Sixteen steps on a minibinder for a CGNR zinc finger protein

The target is a zinc finger CGNR domain-containing protein from Nocardiopsis.

Target sequence: MTSDLSAEDLLRAALALVATRPVGAWPEELDSLDRLEELVPGTAPRARHGAATDLAEVRGLRDRLAPLVLDPDPGSAPAALSALAREFDLAPVVDSVGGPVRHVSPDPRTVARVAEALVPGVMSAWASGLMPRVRTCGADDCDTPFLDRSSRANRHYCSDRCSTRVRVRRHRTRSSPA
Starting binder: MSLEEYRLRYRRRRAAMEELMQNPSFREKFERYRRKRENGEATEEDQREFEELKGEFIRAVKKRANR

Structure prediction before any mutation:
Amino acid sequence: MTSDLSAEDLLRAALALVATRPVGAWPEELDSLDRLEELVPGTAPRARHGAATDLAEVRGLRDRLAPLVLDPDPGSAPAALSALAREFDLAPVVDSVGGPVRHVSPDPRTVARVAEALVPGVMSAWASGLMPRVRTCGADDCDTPFLDRSSRANRHYCSDRCSTRVRVRRHRTRSSPA
Amino acid sequence: MSLEEYRLRYRRRRAAMEELMQNPSFREKFERYRRKRENGEATEEDQREFEELKGEFIRAVKKRANR
Repeated sequence: MTSDLSAEDLLRAALALVATRPVGAWPEELDSLDRLEELVPGTAPRARHGAATDLAEVRGLRDRLAPLVLDPDPGSAPAALSALAREFDLAPVVDSVGGPVRHVSPDPRTVARVAEALVPGVMSAWASGLMPRVRTCGADDCDTPFLDRSSRANRHYCSDRCSTRVRVRRHRTRSSPA
Repeated sequence: MSLEEYRLRYRRRRAAMEELMQNPSFREKFERYRRKRENGEATEEDQREFEELKGEFIRAVKKRANR
């Protein structure tokens, strides 16, 4: 299987999408379809009509996915995730003998393309026991959720950028001029 | 995490932002960046300044989480 996205890859994509949410008055960060394609590849619109509507619908899905990937409640999350699968009428398909299973929706909207990837991806991530590895960045100026993919389950920062920034700040406070 | 805890995270962040927006310096920088971004005029320097504002916001959120 040369093009399968792993449960880890799809959970990482879902977390990245969730991180675009406005919180309180903080601005919306999912502000273009190009940004969406970066986060969840293969969802680029075939036509540019209705970009604002497309983004609003994906933001709605994002907001429903957020509690399902950040800290799913055992009592309510399974029904919520199952409801998403039914609402998009997701069906498994195969294109060839020995090929991968993918999920499709008859819904023509961009949000359905995102749901085809992320709803089954979150289901797979749950089944794979990945949820204990979902963490919040440890930098005092960042709270981005991320998937700890390290072998020792000891990653503290959401990105190399945050890790590097902390290390550079420590170095500069000891010895370097500005 | 329950739906209630999820909603608490949102309220906490909103409260932190409301408090920061009472600071005229923070508010002016935040609103200036928002206007530049809406107009497609934001520069790399503007982006760096905005990241500093985001850091200030997150620190405020984390302080409120400690009660």

Every structure, contact and outcome described here is computed; none has been measured in an experiment.

Q: The starting design is the first reference. In step 1, R34K changes a residue on the binder's helix 2, where R34 lies against the target's P27. Does a shorter-reaching positive side chain serve as well?

A: Computed binding stays level, so the reference is unchanged. K34 has no steady contact with the target, and the hydrogen bond from the binder's Y6 to the target's R21 also disappears. The charge is kept, and the contact with P27 may simply have counted for little.

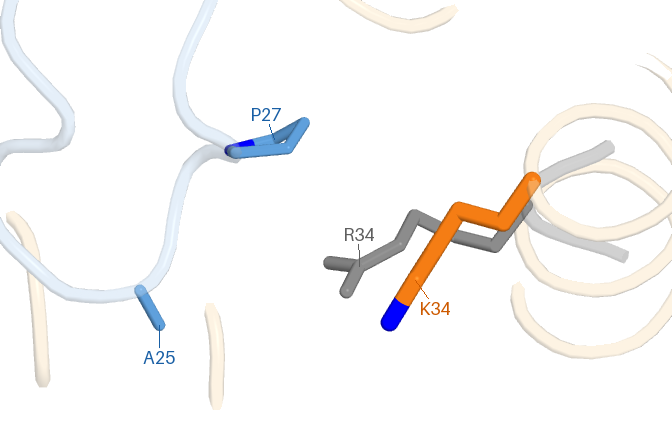
Close-up of R34K, with the old side chain in gray, the new one in orange and target residues A25 and P27 in blue. These views use one predicted model apiece and draw its polar contacts as dashes; the text counts only contacts that most of the models share.

Q: Step 2 joins two mutations, Y6Q + K62Y. On helix 1, Y6 packs against the target's R21 and hydrogen-bonds to it. On helix 3, the side chain of K62 hydrogen-bonds to the backbone of C137, A139 and C142 and lies against D140 and D143. Can both be replaced?

A: The pair is disfavored by the calculation, and the reference stays. The model gives no trustworthy placement for the new side chains, so their contacts can't be read. Losing a positive charge beside D140 and D143 is a plausible cost, but the two mutations were never separated.

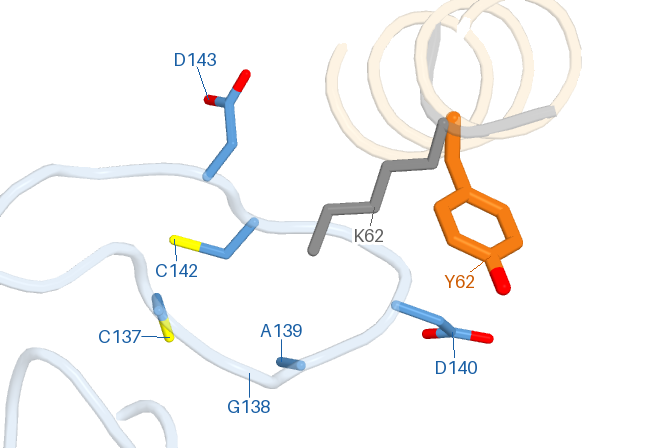
Close-up of K62Y, laid onto the earlier design's pose, near target residues C137, G138, A139, D140, C142 and D143.

Q: In step 3, Y10E acts on helix 1, where Y10 packs against the target's V23. What happens when this aromatic ring gives way to a negative charge?

A: Computed binding goes up, and Y10E is carried into the new reference. E10 forms a salt bridge with the target's R21, while a backbone hydrogen bond from the binder's M1 to D71 is lost. The likely reason is charge: an acid suits a spot within reach of an arginine.

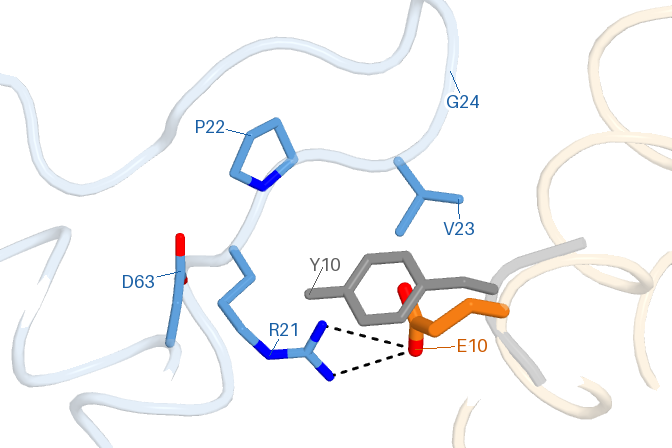
Close-up of Y10E near target residues R21, P22, V23, G24 and D63.

Q: Step 4 is F57W, on helix 3. F57 packs against the target's W26. Would a larger aromatic side chain do more here?

A: The mutation is favored by the calculation and joins the reference. W57 still covers W26 and now reaches V23 as well. Contacts near the start of helix 1 also shift, some gained and some lost. The bigger aromatic surface probably helps by covering more of this nonpolar patch.

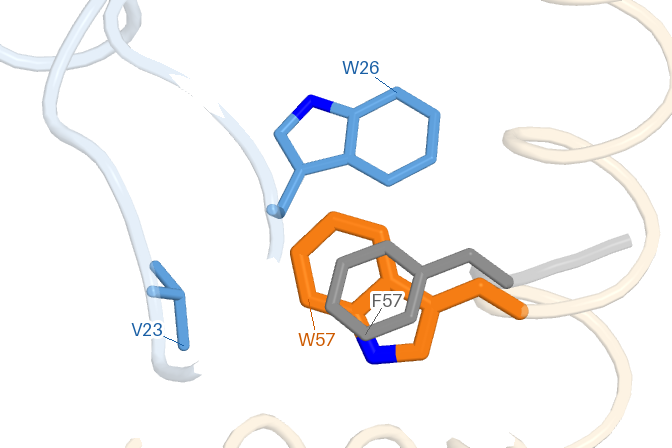
Close-up of F57W near target residues V23 and W26.

Q: Step 5 is R59A, also on helix 3. R59 lies against the target's D140 and D141 and forms a salt bridge with D141, although the target's own positive R169 is close by. Is this arginine needed?

A: Its removal is expected to hurt, and the reference keeps R59. A59 is left with only marginal contact with the two aspartates, and contacts from the binder's L3 and R7 to D71 go too. Alanine has no charge to offer an acidic patch, which fits the drop.

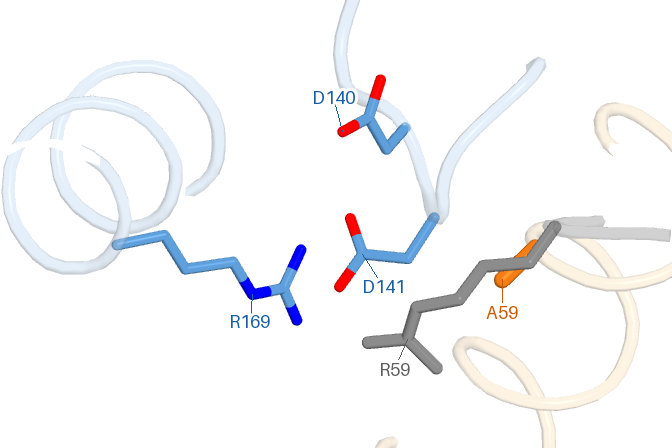
Close-up of R59A near target residues D140, D141 and R169.

Q: Step 6 combines F50Y + W57Q on helix 3. F50 packs against the target's W26 and P27, and W57 against V23 and W26. Does this surface accept more polar side chains?

A: Computed binding goes down, so neither mutation is kept. Y50 holds the same two neighbors as F50. Q57 hydrogen-bonds to W26 and still touches it, but no longer reaches V23. The smaller nonpolar surface at position 57 may be to blame, though the pair doesn't isolate either change.

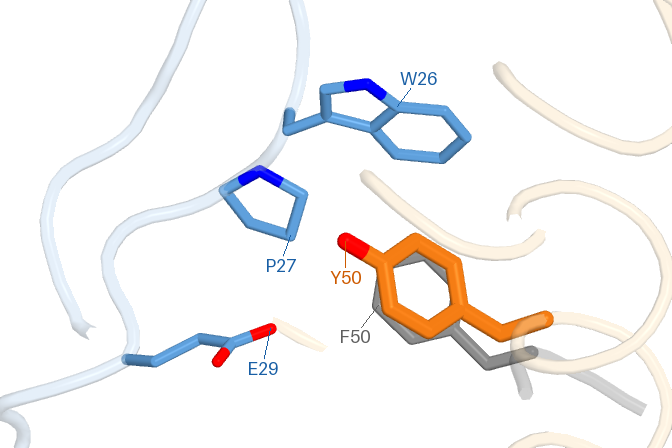
Close-up of F50Y near target residues W26, P27 and E29.

Q: Step 7 pairs M17V + K54R. M17, on helix 1, packs against the target's A25 and W26. K54, on helix 3, packs against W26 and forms a salt bridge with E29. What does this double change do?

A: It is favored by the calculation, and both mutations enter the reference. V17 keeps W26 but gives up A25, while R54 retains both of the lysine's contacts. Around D71, some contacts appear and others vanish. These contacts don't explain the gain, and neither mutation can claim it alone.

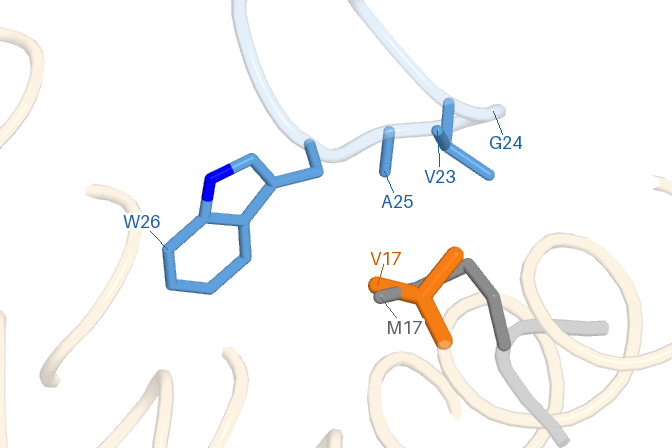
Close-up of M17V near target residues V23, G24, A25 and W26.

Q: Step 8 is F30L, on helix 2. F30 packs against the target's A25, W26 and P27. Can a smaller, non-aromatic side chain fill this place?

A: Computed binding goes up by a large margin, and F30L becomes part of the reference. L30 keeps W26 and P27 but not A25, and the binder's F50 now also lies against E29. Leucine remains nonpolar and may fit better because it is smaller, but the contact list alone doesn't account for so large a gain.

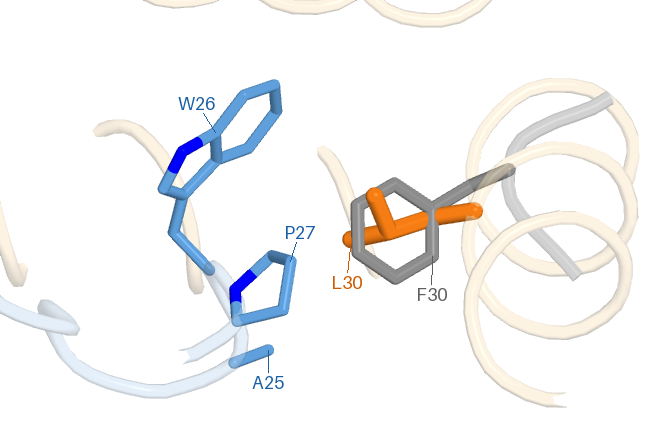
Close-up of F30L near target residues A25, W26 and P27.

Q: In step 9, Y33W changes a helix 2 residue with no steady contact with the target. Does a larger aromatic ring find something to hold?

A: It does, yet the prediction is essentially unmoved and the reference stands. W33 packs against the target's P27. That proline is already covered by L30 and F50, so the extra contact may add little.

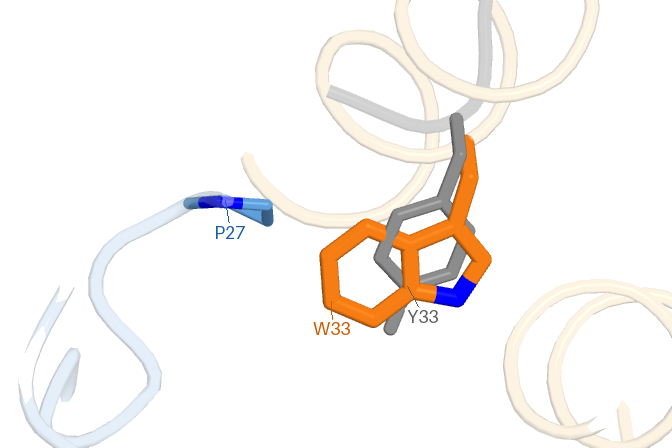
Close-up of Y33W near target residue P27.

Q: Step 10 is R13N, on helix 1, where R13 forms a salt bridge with the target's D143. Can a neutral polar side chain stand in?

A: This one is expected to hurt, and R13 stays in the reference. N13 comes only marginally near V23, and the salt bridge is gone. Other binder arginines rearrange, with R14 and R59 gaining contacts and R34 losing one. Loss of the charge pairing with D143 is the simplest explanation.

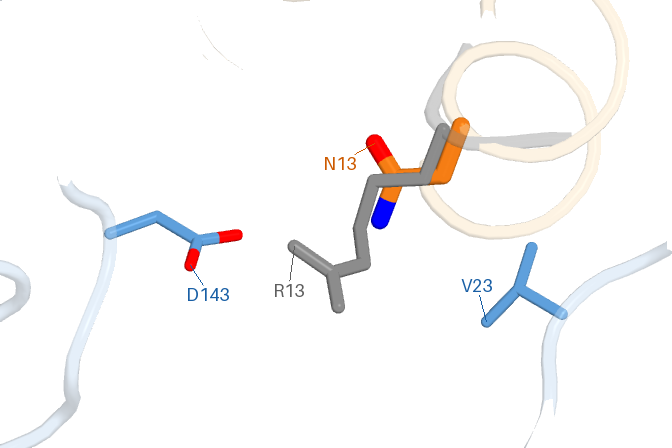
Close-up of R13N near target residues V23 and D143.

Q: Step 11, L3S, falls at the start of helix 1, where L3 only grazes the target's P67. Would a small polar residue do better?

A: The calculation sees no real difference, so the reference is kept. S3 hydrogen-bonds to the target's D71, and the binder's R9 gains a hydrogen bond to the backbone of D143. Serine is polar enough to pair with an aspartate, but here the new bonds bring no predicted benefit.

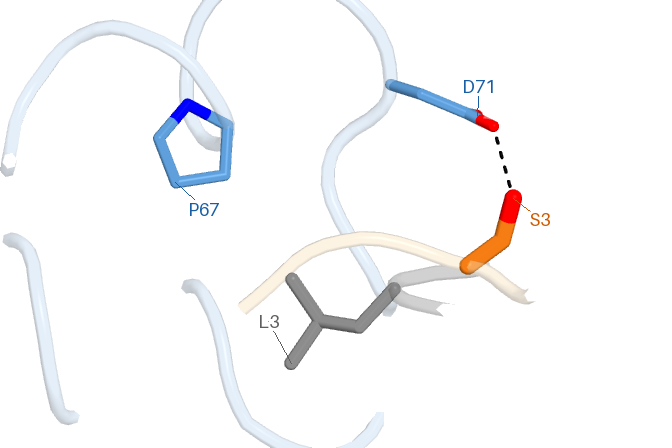
Close-up of L3S near target residues P67 and D71.

Q: Step 12 is I58A, on helix 3. I58 packs against the target's D141, C142 and D143. How much does its bulk matter?

A: Very little, by this prediction: the score of the design is level and the reference doesn't change. A58 touches the same three residues, while nearby K62 gains contact with D143 and R59 loses contact with D140. The small side chain seems to be enough at this position.

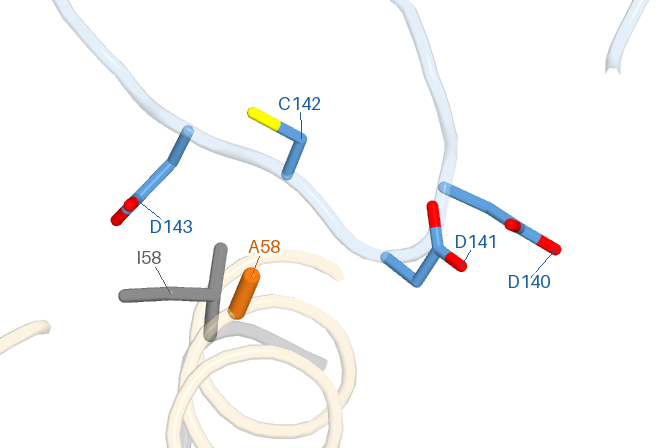
Close-up of I58A near target residues D140, D141, C142 and D143.

Q: Step 13, R14E, reverses a charge on helix 1. R14 makes only slight contact with the target's V23 and G24. Does the sign of the charge matter here?

A: Apparently not, as computed binding holds steady and the reference remains. E14 packs against G24, while the binder's R34 loses its hydrogen bond to the backbone of A25. Neither V23 nor G24 carries a side-chain charge, which may be why the reversal is tolerated.

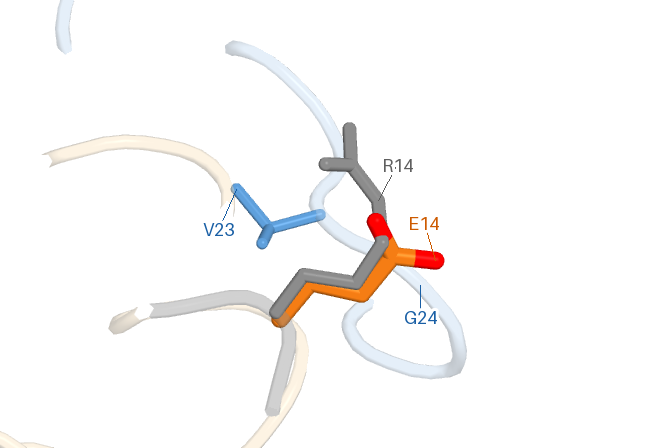
Close-up of R14E near target residues V23 and G24.

Q: Step 14 is R37K, on helix 2, where R37 forms a salt bridge with the target's D31. Will lysine do the same job?

A: The outcome is a tie, and R37 remains in the reference. K37 keeps the positive charge but sits only at the edge of contact with D31. The salt bridge seen with arginine may therefore contribute little to the prediction.

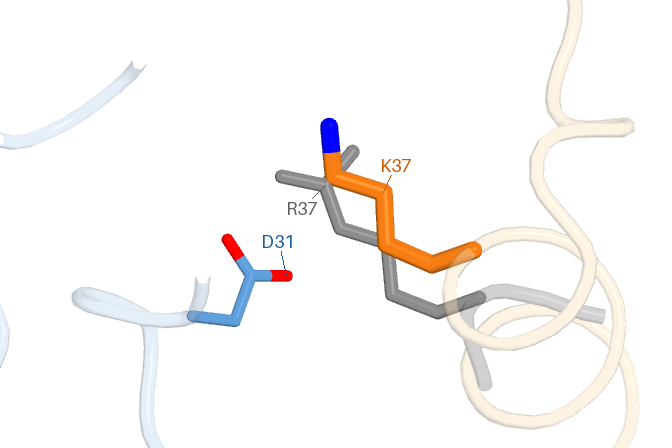
Close-up of R37K near target residue D31.

Q: Step 15, G55H, puts a side chain on helix 3 where glycine has none and only skims the target's D141. Is there something to gain?

A: Contacts, yes; predicted binding, no. The result is about even and the reference stays. H55 packs against D141 and hydrogen-bonds to its backbone, but R59 loses its contact with D140. That loss may offset the gain.

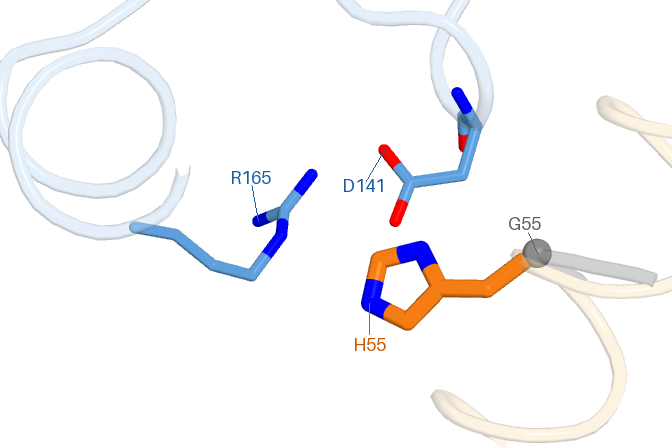
Close-up of G55H near target residues D141 and R165.

Q: Step 16 is M1F, in the loop that begins the binder, where M1 packs against the target's D71. Does an aromatic residue hold on better?

A: No change worth the name is predicted, and M1 is retained. F1 has no steady contact with the target, while R9 gains a hydrogen bond to the backbone of D143 and R59 a salt bridge with D140. The contact between M1 and D71 seems dispensable.

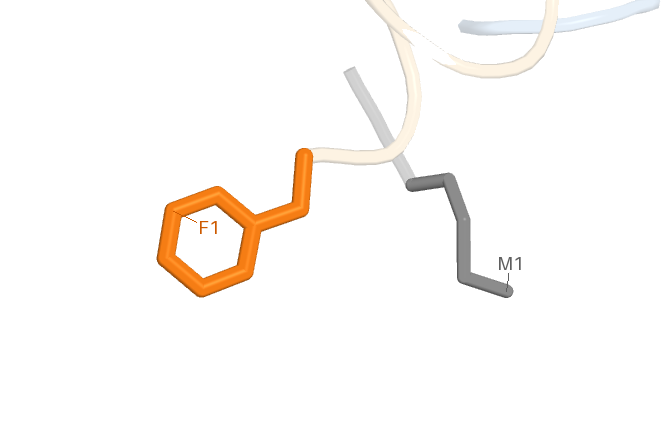
Close-up of M1F, with the old binder laid onto the new pose and no target residue close enough to be drawn.

The overall best is the reference set at step 8, which carries Y10E, F57W, M17V, K54R and F30L. It is predicted to be far better than the starting design.

Final binder: MSLEEYRLRERRRRAAVEELMQNPSFREKLERYRRKRENGEATEEDQREFEELRGEWIRAVKKRANR

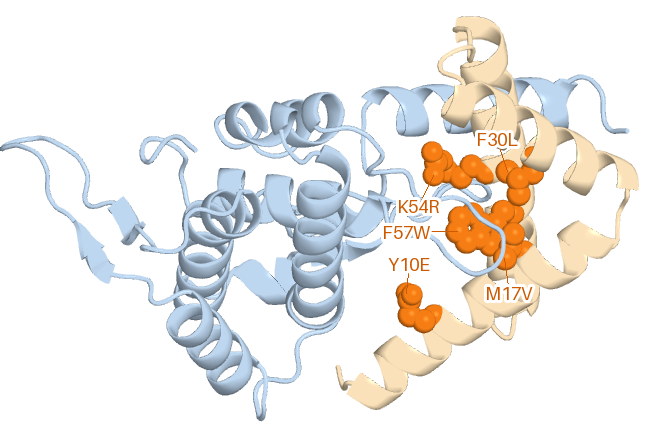
The whole final complex, with the target in pale blue, the binder in pale orange and the side chains that differ from the start as orange spheres.

What does this target want from a binder? The predictions favor a nonpolar core over the target's V23, A25, W26 and P27. Position 57 does best with tryptophan, and position 30 strongly prefers leucine to phenylalanine. F50 belongs to the same core, but its own weight is untested, since F50Y came only alongside W57Q. V17 and R54 improve the design together, with no way to divide the credit.

Around that core, charge should answer charge. Facing the target's D140, D141 and D143, arginine is favored at positions 13 and 59, where a neutral replacement is predicted to cost binding. K62 reaches the same region and looks worth keeping, though it was changed only together with Y6. Near the target's R21, glutamate at position 10 is preferred to tyrosine.

Other positions are more forgiving. Lysine replaces arginine at 34 and 37 without a clear change, position 14 accepts either charge, and alanine suffices at 58. The changes tried at 1, 3, 33 and 55 make little difference either.

The things to avoid are stripping positive charge from positions 13 and 59, and trading the large aromatic at 57 for a polar side chain, with the caution that this last was seen only in a pair. Nor should a new contact be taken as a gain in itself: W33, S3 and H55 each make one, and none is predicted to improve binding.